Mutating a nanobody against a Planctomycetota anti-sigma factor antagonist

Target, the anti-sigma factor antagonist (possibly one domain of it): MKIESQKYNDVMVLRLQGDFTGETLKSLEDETSNAFAAKVSGIVLDMNKVVFMDSQALEYMVDLTEQCRENTRQLKLAGLDETCTKILELTGLLPQFDTYTELTEAVKSFA

Starting nanobody, numbered sequentially along the chain: QVQLVETGGGSVQAGDSLTLSCAASERIDSVSVIGWYRQVPGKEREPVAALLRRSGRTNYADSVEGRFTISRDNAKNTMYLRMSSLKPEDTAVYYCAAIDLDELPRFPVYWGQGTQVTVSS

A model of the two together, with the target as the first chain:
Amino acid sequence: MKIESQKYNDVMVLRLQGDFTGETLKSLEDETSNAFAAKVSGIVLDMNKVVFMDSQALEYMVDLTEQCRENTRQLKLAGLDETCTKILELTGLLPQFDTYTELTEAVKSFA
Amino acid sequence: QVQLVETGGGSVQAGDSLTLSCAASERIDSVSVIGWYRQVPGKEREPVAALLRRSGRTNYADSVEGRFTISRDNAKNTMYLRMSSLKPEDTAVYYCAAIDLDELPRFPVYWGQGTQVTVSS
């Protein structure tokens, strides 16, 4: 999985490309640690090019949400595809996430 | 292939408690997520409770949080839903499910056949 990071004002946007799996978690963990060190107010995960999420990725998403909550930061998801949405719906976890259809909507929500 | 069989359903009064059981034909400690779902006629099946295998973290629908508890007994290969302070709105067919997210290229969901829970005022 490839991750591109870009900062918009006080928000870190992480654009995920490829499969979201346990094999790719380390690079995402590094990027979120960098965002926390930069003391941004929020993180947006752009999942527009993510078509699959395994069990390790799912559990990381839950952990990341809690970590953001504990550090007074917001986590938002943009561009969930049908498969990833179904995974979150079936597990009952979708309501725990702030989701947006488009990346620009997610970024603007930090206004 | 995992086969799931729910038991423990029945008719109770509002305020009562009830425990549902779900016996699995194979070990459920290796699947990614186990959960309970419910369906009222004419509506879509909805998640009630889930248990994430790797962390042991539980997740509940807002409507049941604080009243329902999902658990498992790996030695008995069984998962449970303890339901307390039952309300008429909890009346539904309850299904257990096992979800394996690590099986590519798809994620199979194994469903039980369901057990009826009826809560009278």
């Amino acid at each position: 999985m490839k991750i591109e990071s870009q900062k918009y004002n006080d928000v870190m946007v992480l654009r995920l490309q490829g499969d979201f799996t346990g094999e790719t978690l380390k690079s995402l963990e590094d990027e979120t640690s960098n965002a926390f060190a930069a003391k941004v107010s929020g993180i947006v995960l752009d999942m527009n090019k993510v078509v699959f999420m395994d069990s390790q990725a799912l559990e990381y998403m839950v952990d990341l949400t809690e970590q953001c909550r504990e550090n007074t930061r917001q986590l938002k998801l943009a561009g969930l595809d049908e498969t990833c949405t179904k995974i979150l719906e079936l597990t009952g976890l979708l309501p725990q996430f702030d989701t947006y259809t488009e990346l620009t909507e997610a970024v603007k929500s930090f206004a | 292939q995992v086969q799931l069989v729910e038991t423990g359903g029945g008719s109770v009064q509002a305020g009562d408690s009830l425990t549902l059981s779900c016996a699995a034909s194979e070990r459920i400690d290796s699947v990614s997520v186990i959960g309970w779902y419910r369906q009222v006629p004419g509506k879509e099946r909805e998640p009630v409770a889930a248990l994430l295998r790797r962390s042991g973290r539980t997740n509940y629908a807002d409507s049941v949080e604080g009243r329902f508890t999902i658990s498992r007994d790996n030695a008995k290969n069984t998962m449970y839903l303890r339901m307390s302070s039952l309300k008429p709105e909890d009346t539904a067919v309850y299904y257990c499910a096992a979800i394996d997210l690590d099986e590519l290229p798809r994620f199979p969901v194994y469903w039980g056949q369901g057990t009826q829970v009826t809560v009278s005022s």

Every structure and binding outcome here is computed, and none comes from measurement.

1. Would S55A, N59Q, I99T and D102S together be a step backward from the incumbent, the best design so far and here the starting nanobody? Prediction: Yes, binding worsens greatly. No reliable bound arrangement emerges. In the incumbent, binder Ser55 hydrogen-bonds to target Glu59, binder Asn59 to target Thr91, Gly92 and Gln96, and binder Asp102 to target Ser55. Disturbing these polar anchors together probably costs too much.

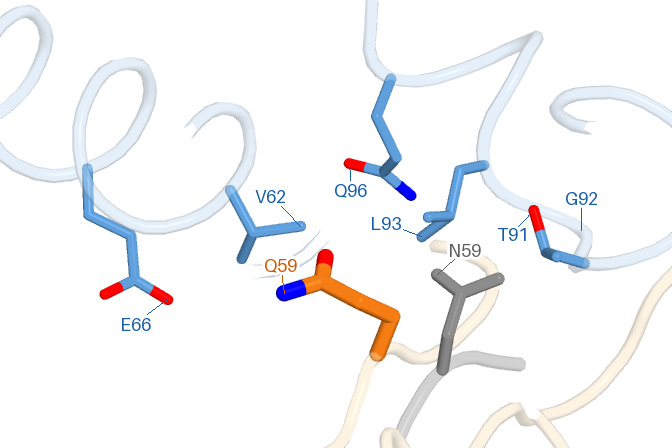
N59Q near target Thr91, Gly92, Leu93 and Gln96, with the old side chain gray, the new one orange and target residues blue. These views use one predicted model apiece and draw its polar contacts as dashes; the description keeps to bonds found in a majority of the models.

2. How would V33I, L52F, I99L and F107W change engagement with the target? Prediction: They leave it about the same, and the incumbent stays. Binder Phe52 adds contact with target Leu58, while binder Trp107 trades target Lys86 and Leu90 for Phe52 and Met53. Binder Arg57 gains a salt bridge to target Glu59, but binder Arg54 loses its hydrogen bonds. Gains and losses may cancel.

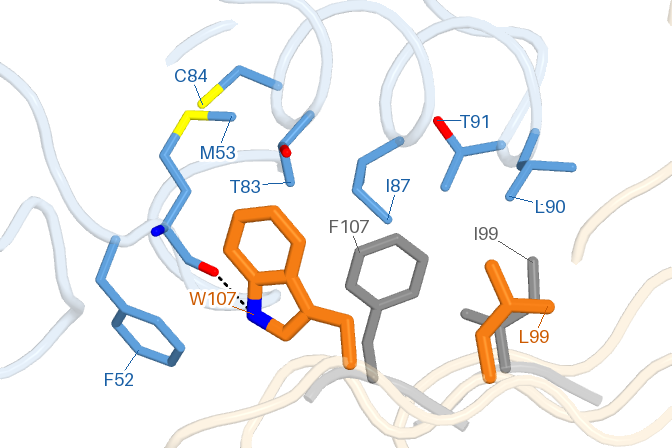
F107W and I99L near target Phe52, Met53, Ile87 and Leu90.

3. Suppose only improvements are worth keeping. Does a design with L101Y, D102N, L104W and F107H qualify? Prediction: It doesn't; binding drops sharply. The model cannot place it reliably. In the incumbent's CDR3, Leu101 and Phe107 cover a hydrophobic patch including target Leu58, Ile87 and Leu90, which more polar rings may suit poorly.

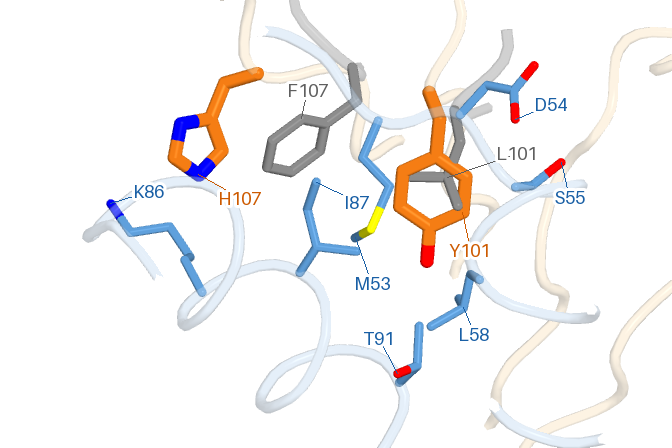
L101Y and F107H near target Asp54, Leu58, Lys86 and Ile87.

4. Would V33L be a step backward for this binder? Prediction: Yes, binding worsens. This CDR1 position rests against target Thr91 as either valine or leucine, so the contacts do not explain the decline.

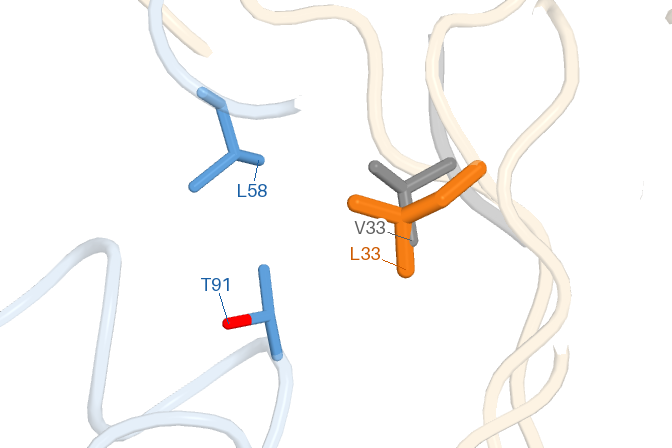
V33L near target Leu58 and Thr91.

5. How would L52V change the binder's engagement? Prediction: It weakens engagement greatly. Binder Leu52, in CDR2, lies against target Glu59, and with valine no dependable complex forms. The shorter side chain probably cannot reach that target helix well.

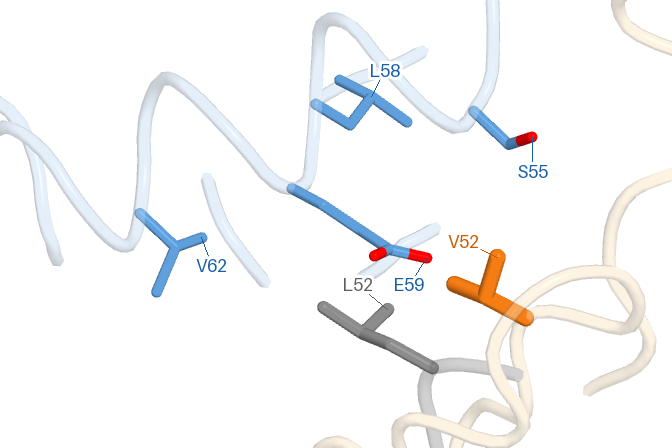
L52V near target Ser55, Leu58, Glu59 and Val62.

6. Does a design with V31I, S32D, V33I and L52F qualify as an improvement? Prediction: It doesn't; binding is essentially flat. Binder Asp32, Ile33 and Phe52 all settle against target Ser55, and the ring also reaches target Leu58. Binder Arg57 pairs with target Glu59, but binder Arg54 loses its hydrogen bonds and its contact with target Gln56, perhaps offsetting the gains.

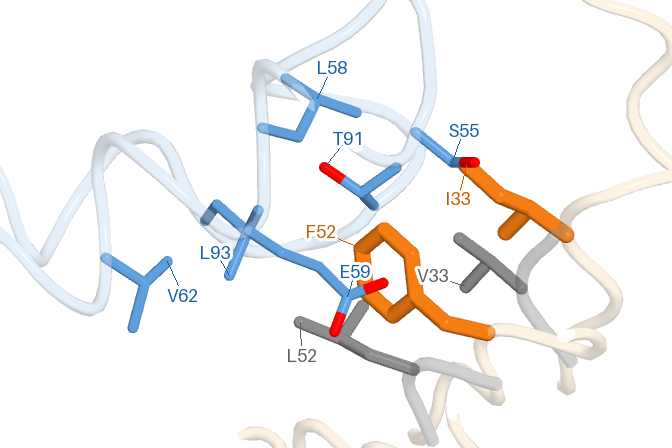
L52F and V33I near target Ser55, Leu58, Glu59 and Thr91.

7. Would L52F alone be a step backward? Prediction: No, a step forward, and this design becomes the incumbent. Where leucine met only target Glu59, phenylalanine also reaches target Ser55, Leu58, Thr91 and Leu93. Binder Arg54 again loses its hydrogen bonds, and binder Arg57 gains the salt bridge to target Glu59. The ring likely fills a partly hydrophobic space, a benefit that the accompanying mutations in designs 2 and 6 apparently masked.

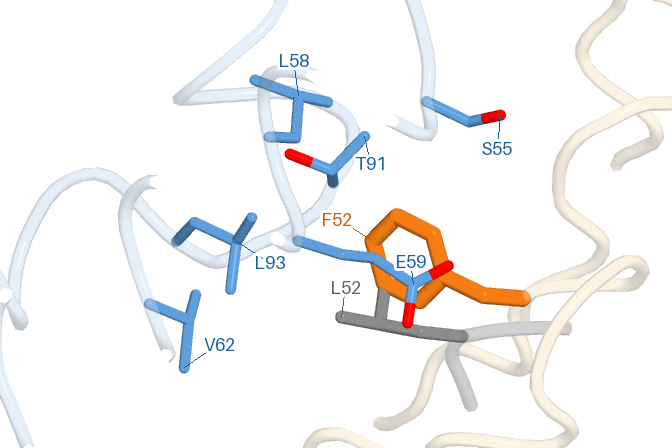
L52F near target Ser55, Leu58, Glu59, Thr91 and Leu93.

8. How would R57N, N59S, L101F and L104I change engagement? Prediction: They weaken it greatly. Binder Arg57 formed salt bridges with target Glu59, Asp63 and Glu66, whereas asparagine offers only a hydrogen bond to Glu59. Binder Ser59 loses the hydrogen bonds around target Gly92. These losses seem to outweigh the wider reach of binder Phe101 onto target Leu58 and Thr91.

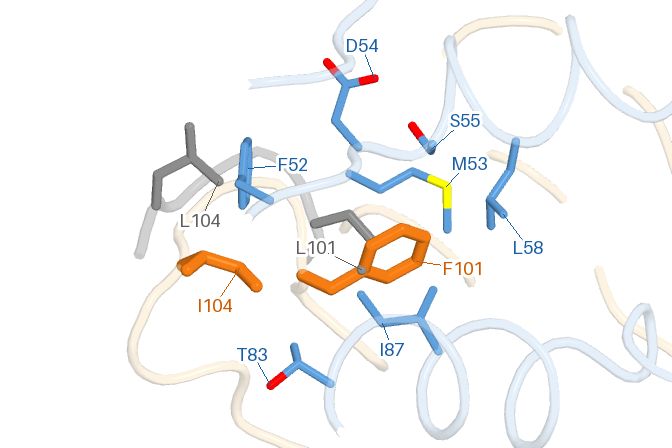
L101F and L104I near target Phe52, Asp54, Leu58 and Ile87.

9. If only better binders make the cut, does a design with S32T, R54F, R57L and L104I? Prediction: It doesn't; binding falls steeply. Binder Leu57 keeps contact with target Val62 but cannot form salt bridges, and binder Phe54 gives up target Gln56. Removing both arginines opposite an acidic helix is a plausible cause, though neither is tested alone.

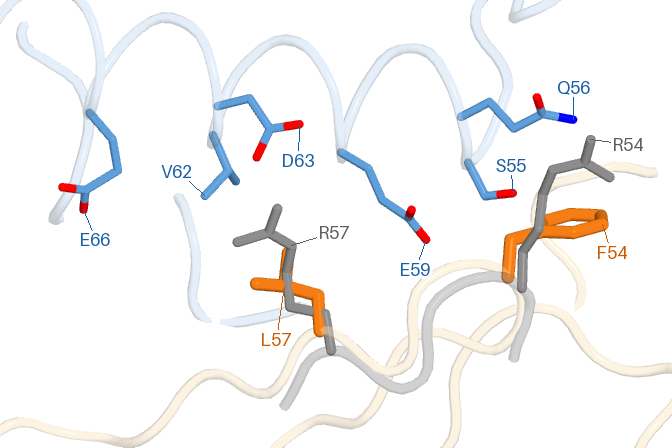
R57L and R54F near target Gln56, Glu59, Val62, Asp63 and Glu66.

10. Would V33I, D100Q, L104G and F107W be a step backward? Prediction: No, a step forward, and they join L52F in the new incumbent. Binder Phe107 touched target Phe52 and Ile87; tryptophan extends this to Thr83, Lys86 and Leu90. Binder Gly104 mostly leaves target Phe52, binder Pro105 moves against it, and binder Asp102 regains its hydrogen bonds to target Ser55. Binder Ile33 makes only light contact and Gln100 nothing steady. A better-seated CDR3 may explain the gain, but no single mutation can be credited.

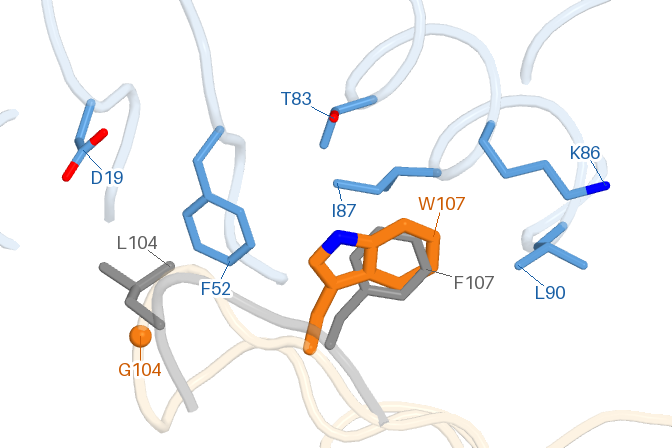
F107W and L104G near target Phe52, Thr83, Lys86, Ile87 and Leu90.

11. How would S32A, R54M, R57I and P105V change engagement? Prediction: They weaken it severely. No trustworthy binding mode appears. As in design 9, hydrophobic residues replace both binder arginines, so position 57 can no longer pair with target Glu59, Asp63 and Glu66. Replacing the proline that met target Phe52 may add to the damage.

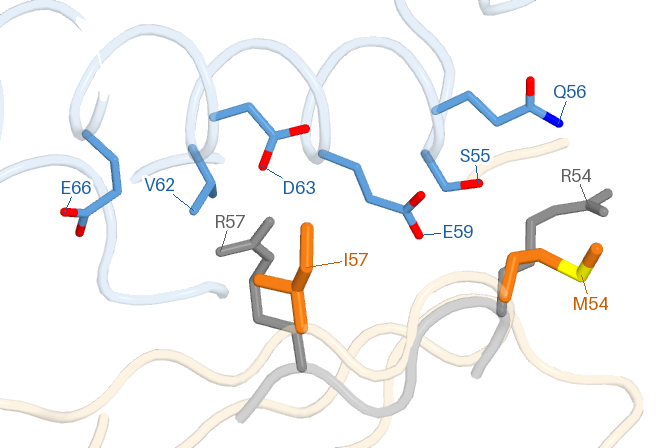
R57I and R54M near target Gln56, Glu59, Asp63 and Glu66.

12. Does a design with I33G, S55I, L101V and P105R qualify as a better binder? Prediction: It doesn't; binding goes far down. Its position on the target is unresolved. Binder Ile55 lacks the hydroxyl that could bond to target Glu59, and binder Val101 offers less reach toward target Phe52 and Ile87. Any of the mutations could contribute.

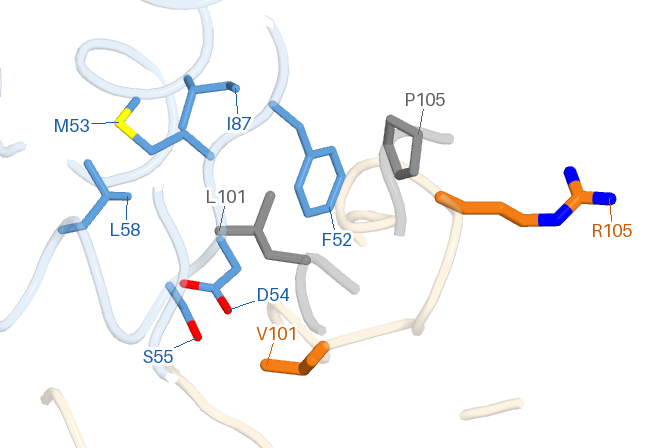
L101V and P105R near target Phe52, Asp54, Leu58 and Ile87.

13. Would S32H, F52L, G104S and P105K set the binder back? Prediction: Yes, binding worsens greatly. Returning binder position 52 to leucine gives up target Ser55 and Leu58. Binder Trp107 loses target Lys86 and Leu90, and binder Leu101 loses target Phe52. A new salt bridge from binder Lys105 to target Asp19 apparently cannot make up for the lost packing.

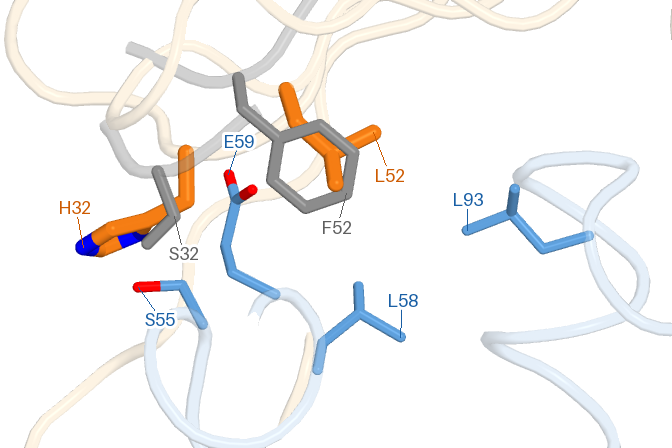
F52L and S32H near target Ser55, Leu58, Glu59 and Leu93.

14. How would I99Y, L101F, D102S and W107Y change engagement? Prediction: They weaken it greatly. Binder Tyr99 gains target Ile87 and Leu90, but binder Phe101 leaves target Phe52 and Ile87. Binder Tyr107 bonds to the backbone of target Met53 while releasing Lys86 and Leu90, and binder Ser102 loses the hydrogen bonds to target Ser55. The rearranged CDR3 seems to fit less well.

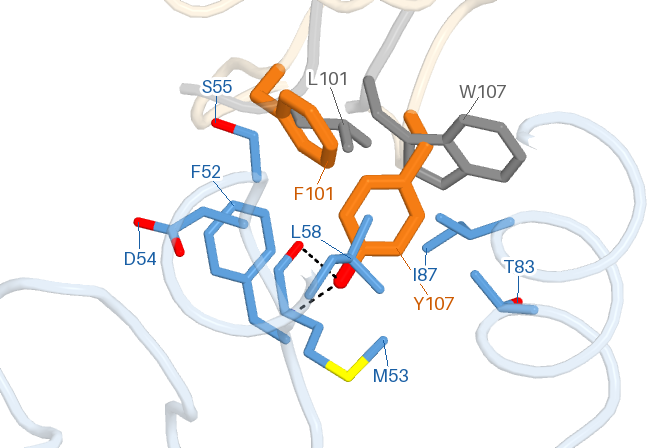
W107Y and L101F near target Phe52, Met53, Asp54 and Ile87.

15. With room only for improvements, does a design with F52N, N59S, L101N and G104L qualify? Prediction: It doesn't; binding drops sharply. The model finds no convincing complex. Small polar asparagines replace the binder side chains that covered target Leu58, Phe52 and Ile87. Binder Ser59 is probably also too short for the hydrogen bonds around target Gly92.

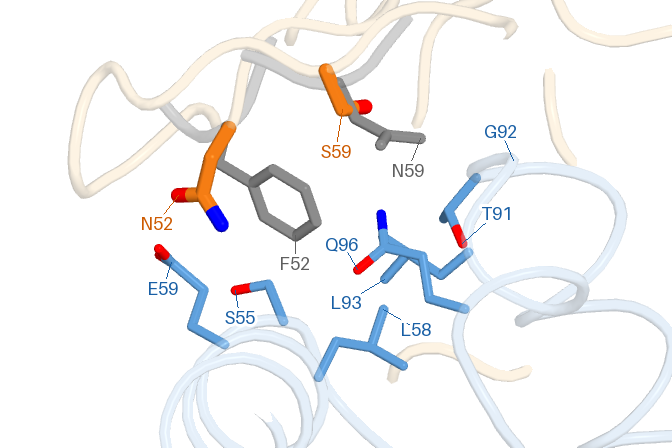
N59S and F52N, overlaid on the incumbent's pose, near target Leu58, Glu59, Thr91, Gly92 and Gln96.

16. Would N59Y be a step backward? Prediction: Yes, a large one. Tyrosine keeps contact with target Leu93 but loses the hydrogen bonds to target Gln96 and the backbone of Thr91 and Gly92. Binder Arg57 and Trp107 also slip off target Val62 and Leu90, respectively. Since glutamine and serine appeared only in much poorer designs too, the site seems to need asparagine's particular length and amide.

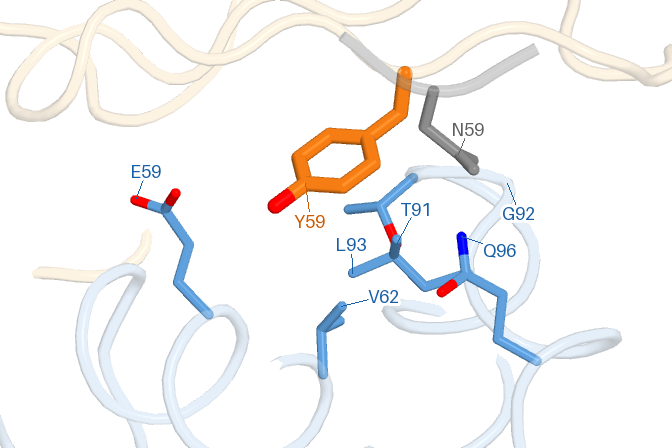
N59Y near target Thr91, Gly92, Leu93 and Gln96.

17. How would D102G change the binder's engagement? Prediction: It weakens engagement greatly. Glycine removes a negative charge close to target Asp54, but also the hydrogen bonds to target Ser55. Binder Leu101 and Pro105 both lose target Phe52. The aspartate likely holds CDR3 in place, which outweighs any repulsion.

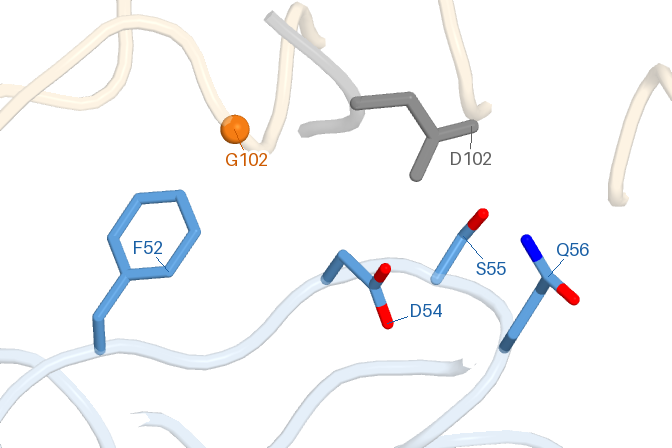
D102G near target Phe52, Asp54 and Ser55.

18. Does P105Q qualify as an improvement? Prediction: It doesn't; binding goes down. Proline sat against target Phe52, whereas glutamine only grazes target Val51 and Phe52. Binder Leu101 loses that ring as well. Proline's compact, rigid shape may help present the loop to the target.

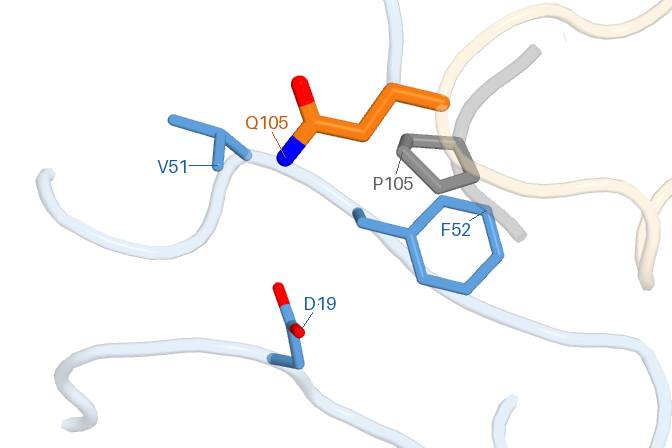
P105Q near target Asp19, Val51 and Phe52.

The best design overall is design 10, which carries V33I, L52F, D100Q, L104G and F107W. It is predicted to bind far better than the starting nanobody, with a confidently modelled interface.

Final sequence: QVQLVETGGGSVQAGDSLTLSCAASERIDSVSIIGWYRQVPGKEREPVAALFRRSGRTNYADSVEGRFTISRDNAKNTMYLRMSSLKPEDTAVYYCAAIQLDEGPRWPVYWGQGTQVTVSS

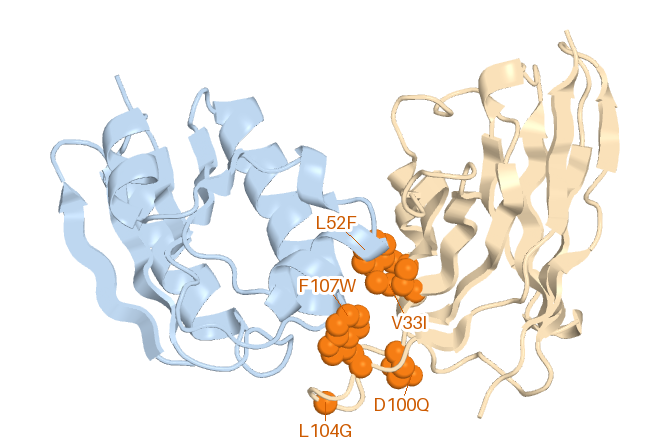
The final complex, with the target pale blue, the binder pale orange and side chains that differ from the start as orange spheres.

For this target, the predictions favor hydrophobic packing held in place by specific polar contacts. In CDR2, they favor phenylalanine at binder position 52, against target Ser55, Leu58 and Glu59, and asparagine at 59, bonding to target Thr91, Gly92 and Gln96. Single mutations support both choices. Binder Arg57 complements the acidic row of target Glu59, Asp63 and Glu66, with binder Arg54 and Ser55 contacting the same helix, though these positions were changed only in groups.

In CDR3, the predictions favor Asp102 for its hydrogen bonds to target Ser55, and Pro105 against target Phe52. Binder Leu101 and Trp107 cover the hydrophobic surface around target Phe52 and Ile87, again on evidence from grouped mutations. The framework's Tyr37 and Trp111 meet target Leu90, and its Pro47 meets target Gly92, but none was varied.

The predictions argue against smaller side chains at binder position 52, leucine at 33, and replacing Asn59, Asp102 or Pro105. Designs that remove the charge at binder position 57 or replace Leu101 also fare consistently poorly, even when they gain contacts elsewhere.